A phenylalanine on a loop, beside a run of acidic and nonpolar helical residues, marks this site on the target, a CdiI immunity protein domain-containing protein from Weeksellaceae.

Target: METSKIDEIKENISNSLNYNNIKNLTGSEYEDFVINFFKELNKYKEQGIKKKDIEAFVNDLYTRELALLDDNDKINEEKFSDLVGEIIGFCPSAFFWEIPLDDYIKKWQNIYFPYYK

Starting minibinder, 86 residues: MVPIKDLGKVLEEYAAKRDTDPQYAYRGLKELKKQAEVMLKEVKEGKDEAFVKFASANIRSSIRIIKLKMIEAAEAAGEDVEPLLQ

Here is the predicted structure of the unmutated complex.
Amino acid sequence: METSKIDEIKENISNSLNYNNIKNLTGSEYEDFVINFFKELNKYKEQGIKKKDIEAFVNDLYTRELALLDDNDKINEEKFSDLVGEIIGFCPSAFFWEIPLDDYIKKWQNIYFPYYK
Amino acid sequence: MVPIKDLGKVLEEYAAKRDTDPQYAYRGLKELKKQAEVMLKEVKEGKDEAFVKFASANIRSSIRIIKLKMIEAAEAAGEDVEPLLQ
């Protein structure tokens, strides 16, 4: 796999999975963002990108993002941290790499999205 | 004690019993919430500031989701939910 393609994927993930991009999204905006983000990751899966490479990058990324967080807004921290936790397997149940994307979106509709309404 | 890595899995397993055995779901979620509160306290004692922030936020989110699922299970069992709304 070409290094420039991997760097482009990392750049796209960094621009999406970033605290300033996620904070203050409303319930419906957060839902739309999350669904579109996982659709984008699913494109990478279809291109042959390995789950472990995404996990490693996100694990490195969250360290930098969390160093910048202000703890005055715990709900926005949770929005960011739920996404990271699902990707790196902090409190795992199935992640969409392991199941069809549509089934994984149903998990989010049942578990996470009601909390952020 | 459920390991922290299984928190999401166990939460989902109990929540899935809401309609078939709501009292079982409620009791399991109540115990899980108690364990998650211990996990949160222990994580906050950590030295890695970035990990502490991440793990705390993740566990806080889980605790609030567990509370929501407890209310759903109590309603399915025909129980008074008022104590859970505090």

The binder's first and third helices meet around that phenylalanine, target F90. All structures and binding outcomes here are computed, and none has been checked by experiment. Each design alters the parent, meaning the best design so far, and substitutions carry forward only when a design becomes the new parent. Residues belong to the binder unless assigned to the target.

## Design 1

Problem: Will the target be bound less tightly after E12I+F51W+A55I?

Solution: Yes, weaker binding is predicted. On helix 1, E12 hydrogen-bonds to target S93 and forms a salt bridge with target K107, which isoleucine cannot do. The helix 3 substitutions enlarge side chains beside target F90, perhaps crowding it. No reliable complex emerges to confirm either explanation.

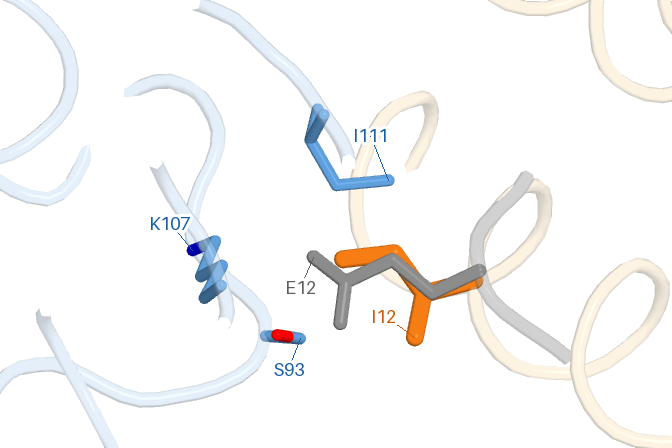
E12I near target S93, K107 and I111, with the old side chain gray, the new one orange and target residues blue. Throughout, dashed lines are the polar contacts of just the one model drawn; the description keeps to bonds found in a majority of the models.

## Design 2

Problem: Is the binder worse than its parent after L7E?

Solution: Yes, it is predicted to bind worse. Both leucine and glutamate only graze target C91 from helix 1, but E12 loses its salt bridge to target K107. Putting a charge at this nonpolar position may disturb how the helix sits.

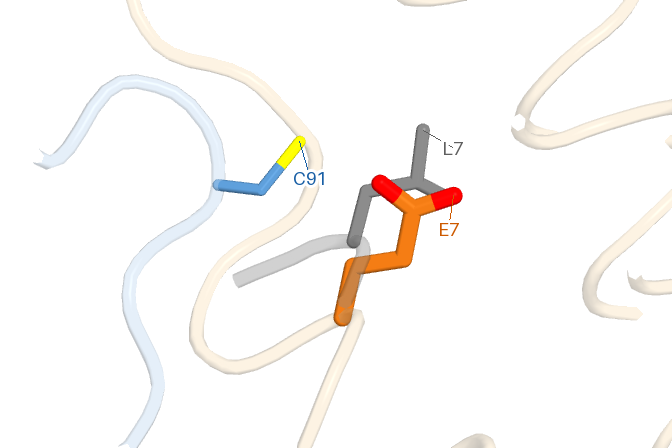
L7E beside target C91.

## Design 3

Problem: Does E12W+K53F+K69N weaken binding?

Solution: Yes, predicted binding falls sharply. Aromatic rings replace E12, which bonds to target S93 and K107, and K53, which bonds to the backbone of target L69. Asparagine shortens the reach of position 69 toward target N110. Lost polar bonds may be responsible, though the binder's new placement is uncertain.

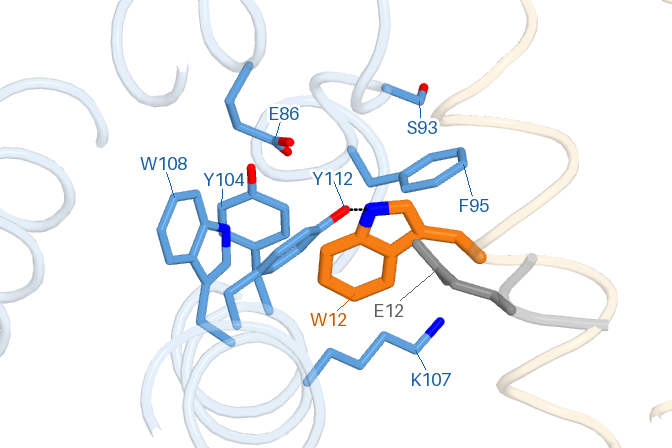
E12W among target residues including S93, K107 and W108.

## Design 4

Problem: Does L7S+K9M+R60Y make this a weaker binder?

Solution: Yes, it is expected to be far weaker. L7 and K9 only skim the target, whereas R60 on helix 3 forms salt bridges with target E77 and E78. Tyrosine lacks that charge, a plausible cost, but R60Y is not tested alone and no dependable arrangement is found.

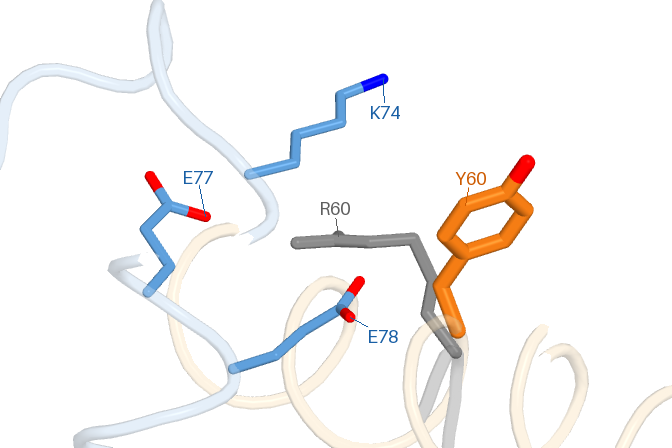
R60Y, overlaid on the parent's pose, near target K74, E77 and E78.

## Design 5

Problem: Is it true that F54L would leave binding unaffected?

Solution: No, predicted binding rises, and this becomes the parent. On helix 3, leucine keeps phenylalanine's contacts with target Y62, S81, V84 and I88 and adds a backbone hydrogen bond to that tyrosine. E49 and K53 now rest against target L66. The smaller side chain may let the helix seat better.

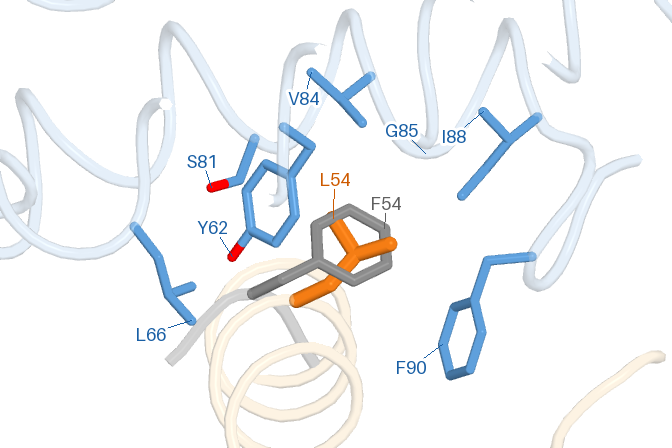
F54L among target Y62, L66, S81, V84, G85, I88 and F90.

## Design 6

Problem: Will the target be held less tightly after G8N+A50G+K69G?

Solution: Yes, much less tightly in the model. N8 gains a hydrogen bond to target Y112, but G50 scarcely reaches target L66, and G69 gives up lysine's bonds to target N110. The flexible glycines may also destabilize helix 3.

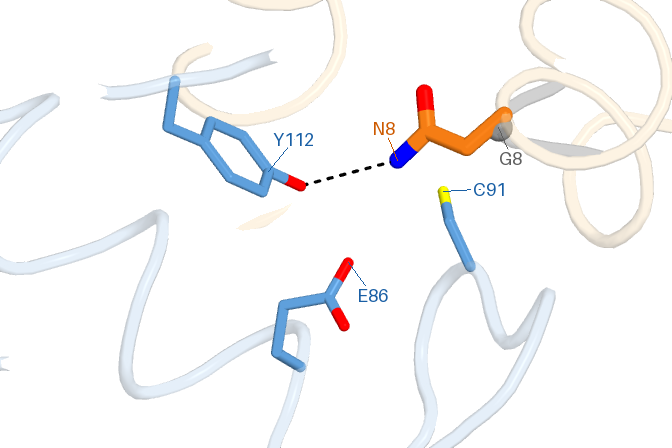
G8N near target E86, C91 and Y112.

## Design 7

Problem: Is the binder worse than its parent after A50S+K53R+A55G?

Solution: No, it is predicted to bind better and becomes the parent. Serine's hydroxyl bonds to target T63. Arginine's broad charged tip keeps lysine's salt bridge to target D71 and adds another to target E77. G55 largely releases target F90. The polar gains may explain the result, but no substitution can take sole credit.

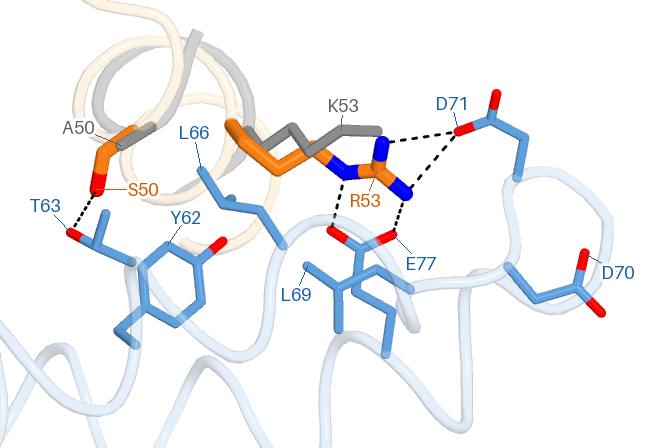
K53R and A50S near target residues including T63, L66, D71 and E77.

## Design 8

Problem: Does A16S+G46Y+N58R weaken binding?

Solution: Yes, computed binding weakens. Positions 16 and 46 stay clear of the target. On helix 3, position 58 trades a hydrogen bond to the backbone of target S81 for salt bridges with target D82 and E86, while I4 leaves target F90. The added bonds bring no net benefit here.

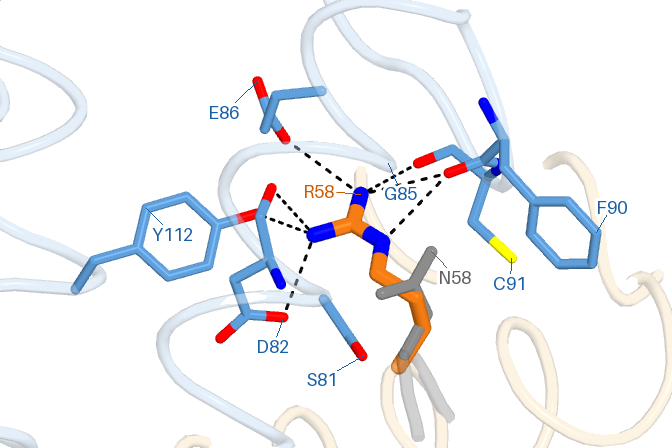
N58R near target residues including S81, D82 and E86.

## Design 9

Problem: Does L7A+E49D+L54M make this a weaker binder?

Solution: Yes, a far weaker one by prediction. L7 and E49, which touch target C91 and L66 respectively, both shorten, and flexible methionine replaces branched L54 beside target V84 and I88. Poorer packing is plausible, but the modelled complex is too uncertain to show it.

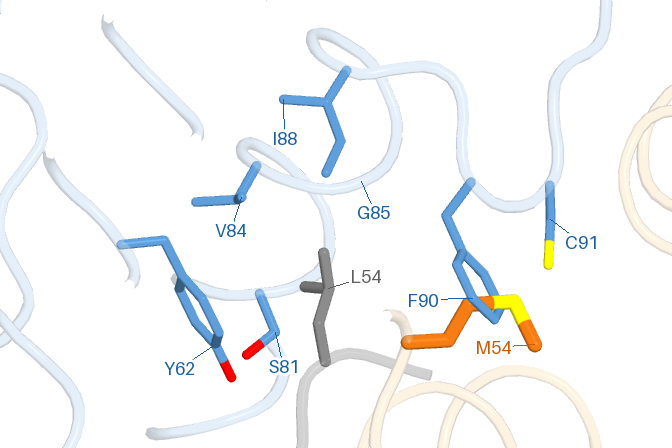
L54M, overlaid on the parent's pose, near target Y62, V84 and I88.

## Design 10

Problem: Is it true that G46Y would leave binding unaffected?

Solution: Yes, predicted binding is essentially unaffected, and the parent stays. Neither glycine nor tyrosine makes lasting contact with the target from this loop, which probably explains the tolerance.

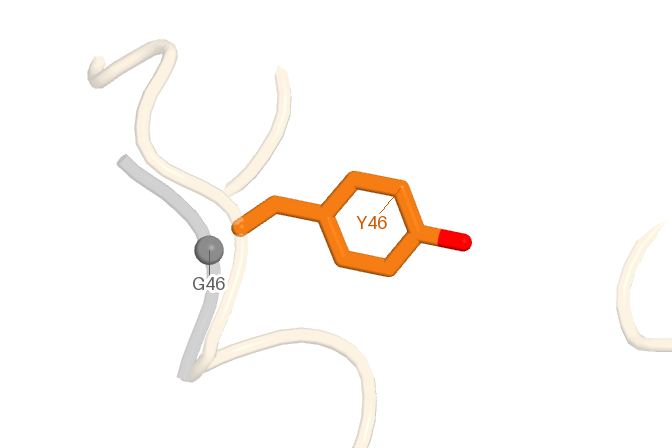
G46Y, with no target residue close enough to draw.

## Design 11

Problem: Will the target be bound less tightly after I4Y+N58M+R64W?

Solution: Yes, looser binding is expected. Y4 still meets target F90. M58 and W64 also lie against the target, but lose the hydrogen bonds to its S81 backbone and Y115, respectively. Nonpolar contact may be a poor replacement along this polar stretch.

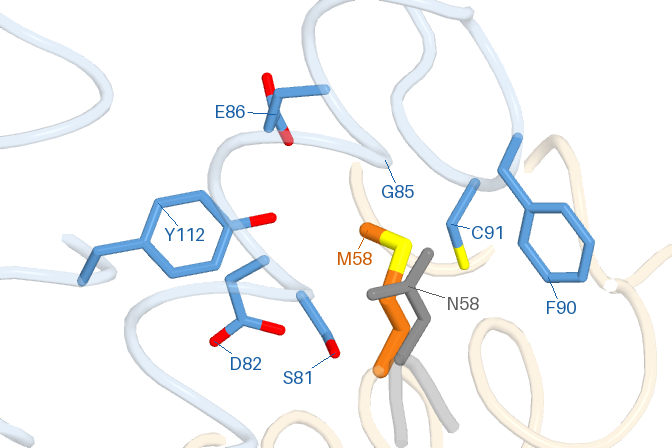
N58M near target residues including S81, D82 and F90.

## Design 12

Problem: Is the binder worse than its parent after L7Q+F51Q+R64L?

Solution: Yes, it is predicted to bind far worse. The polar glutamines largely abandon target C91 and F90, and L64 touches target Y115 without arginine's hydrogen bond. The binder shifts, and E12 separates from target K107. Losing nonpolar cover over the target's loop may contribute.

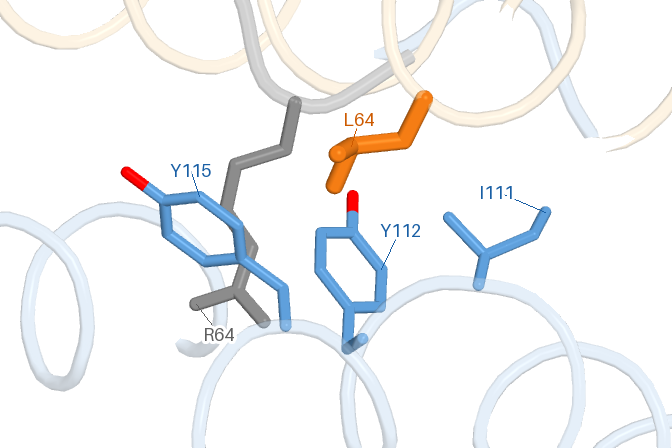
R64L near target I111, Y112 and Y115, with the parent overlaid on the new pose.

## Design 13

Problem: Does L11I+F51Y+R53A weaken binding?

Solution: Yes, in the model it does. Position 11 loses only a marginal contact, and Y51 stays against target F90. Alanine forfeits R53's salt bridges to target D71 and E77 and its packing against target L66 and L69, probably the main cost.

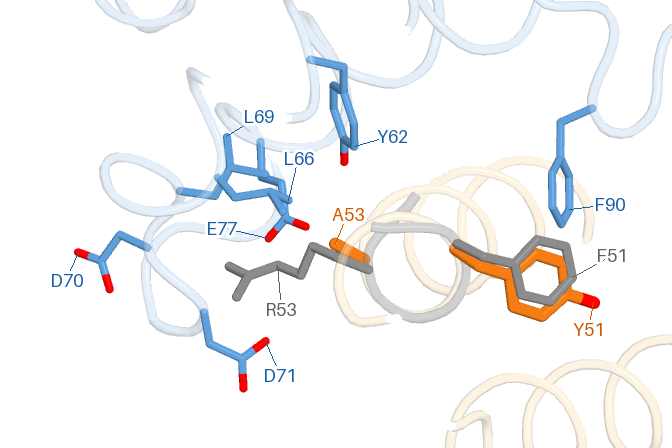
R53A and F51Y near target residues including D71, E77 and F90.

## Design 14

Problem: Does L7P+N58R+L68F make this a weaker binder?

Solution: Yes, it is computed to be weaker. R58 pairs with target D82 and E86, and position 68 moves from target P114 to Y115. However, I4 leaves target F90 and E12 loses its bond to target S93. Proline may distort helix 1.

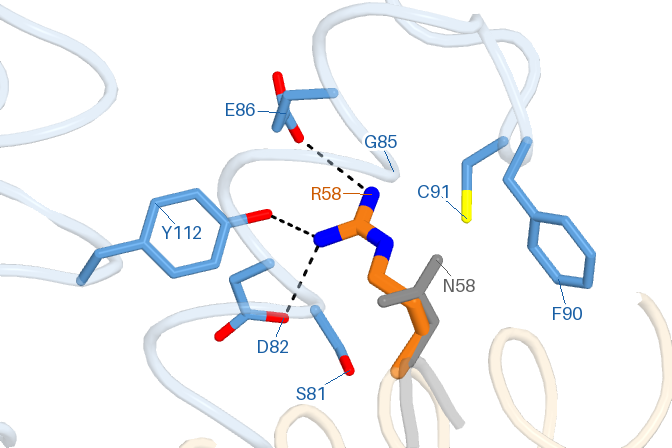
N58R near target residues including D82, E86 and Y112.

## Design 15

Problem: Is it true that F51Y would leave binding unaffected?

Solution: Yes, expected binding is about the same, so the parent stays. Either aromatic ring lies against target F90, and the added hydroxyl finds no evident partner.

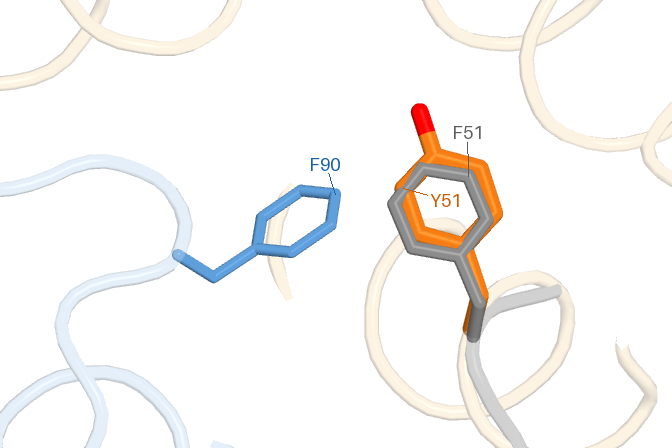
F51Y beside target F90.

## Design 16

Problem: Will the target be bound less tightly after N58R alone?

Solution: Yes, predicted binding drops. Arginine gains salt bridges to target D82 and E86 and a hydrogen bond to target Y112. Asparagine's bond to target S81 disappears, I4 leaves target F90, and R64 leaves target I75. In this parent, fitting the longer side chain may cost more than its charge earns.

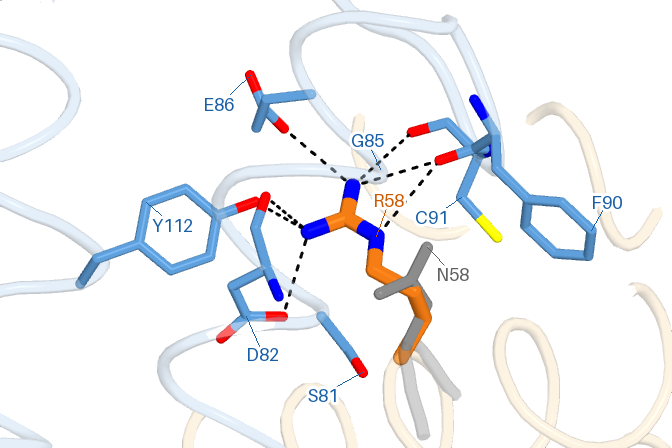
N58R among target residues including S81, D82, E86 and F90.

## Design 17

Problem: Is the binder worse than its parent after F51Y+N58R+L68K?

Solution: No, it is predicted to bind better and becomes the parent. Y51 stays on target F90, which R58 also lies against while pairing with target D82 and E86. Position 68 moves from target P114 to Y115, and L11 gains target F90 and C91. Alone, F51Y is neutral and N58R harmful, so the gain probably involves L68K or the combination. L68K is not tested separately.

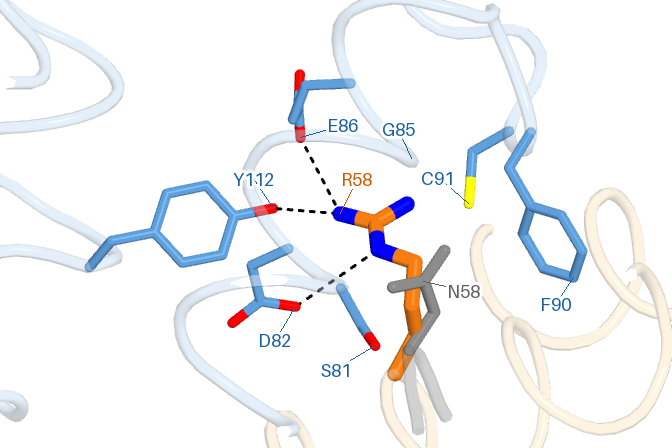
N58R near target residues including D82, E86, F90 and Y112.

## Design 18

Problem: Does A16S+G46Y+S50A weaken binding?

Solution: Yes, modelled binding declines. Positions 16 and 46 remain outside the interface. Alanine keeps target Y62 but loses serine's hydrogen bond to target T63 and contact with target L66, while L11 leaves target F90 and C91. The missing hydroxyl is the likeliest cause.

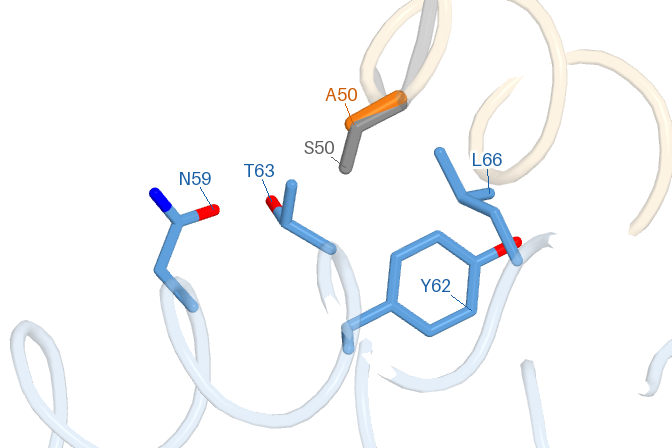
S50A near target N59, Y62, T63 and L66.

## Design 19

Problem: Does E12R+Y51V+L54F make this a weaker binder?

Solution: Yes, far weaker binding is predicted. E12R reverses the charge beside target S93, Y51V removes a ring from beside target F90, and L54F undoes an earlier gain. Any could contribute, and no trustworthy complex reveals the new contacts.

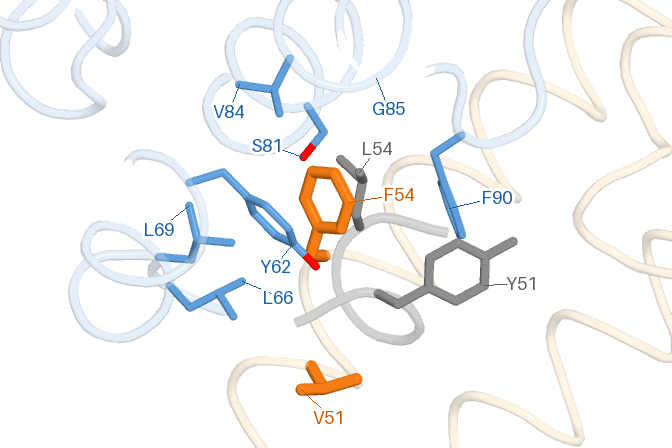
L54F and Y51V near target residues including Y62, V84 and F90.

## What the target wants

Design 17 is the best overall and is predicted to bind far better than the start. It carries A50S+F51Y+K53R+F54L+A55G+N58R+L68K.

Final sequence: MVPIKDLGKVLEEYAAKRDTDPQYAYRGLKELKKQAEVMLKEVKEGKDESYVRLGSARIRSSIRIIKKKMIEAAEAAGEDVEPLLQ

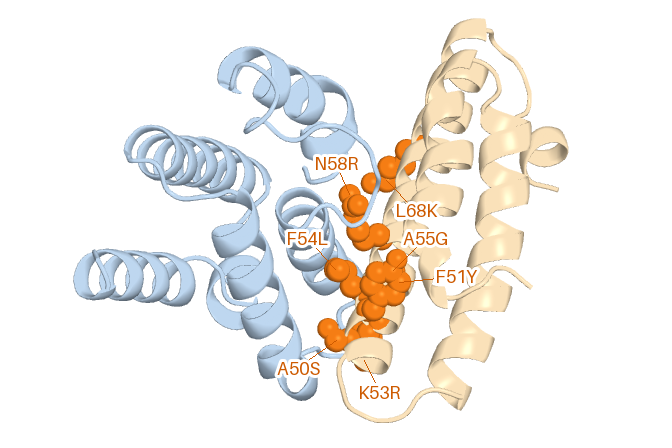
The final complex, with the target pale blue, the binder pale orange and side chains that differ from the start as orange spheres.

The predictions favor an interface carried by helix 3. At its nonpolar center, leucine at 54 suits target Y62, V84 and I88 better than phenylalanine, and either phenylalanine or tyrosine at 51 covers target F90. Helix 1 supports this with leucines at 7 and 11 against the same loop and glutamate at 12 bonded to target S93.

Around that center, they favor a small hydroxyl at 50 for target T63 and arginines at 53, 60 and 64 facing target D71, E77 and E78. Arginine at 58 reaches target D82 and E86, but is favored only alongside Y51 and K68.

The predictions discourage charge at 7 and combinations that strip away these polar partners or uncover target F90. Much of this evidence comes from grouped substitutions, and extra contacts alone do not ensure better predicted binding.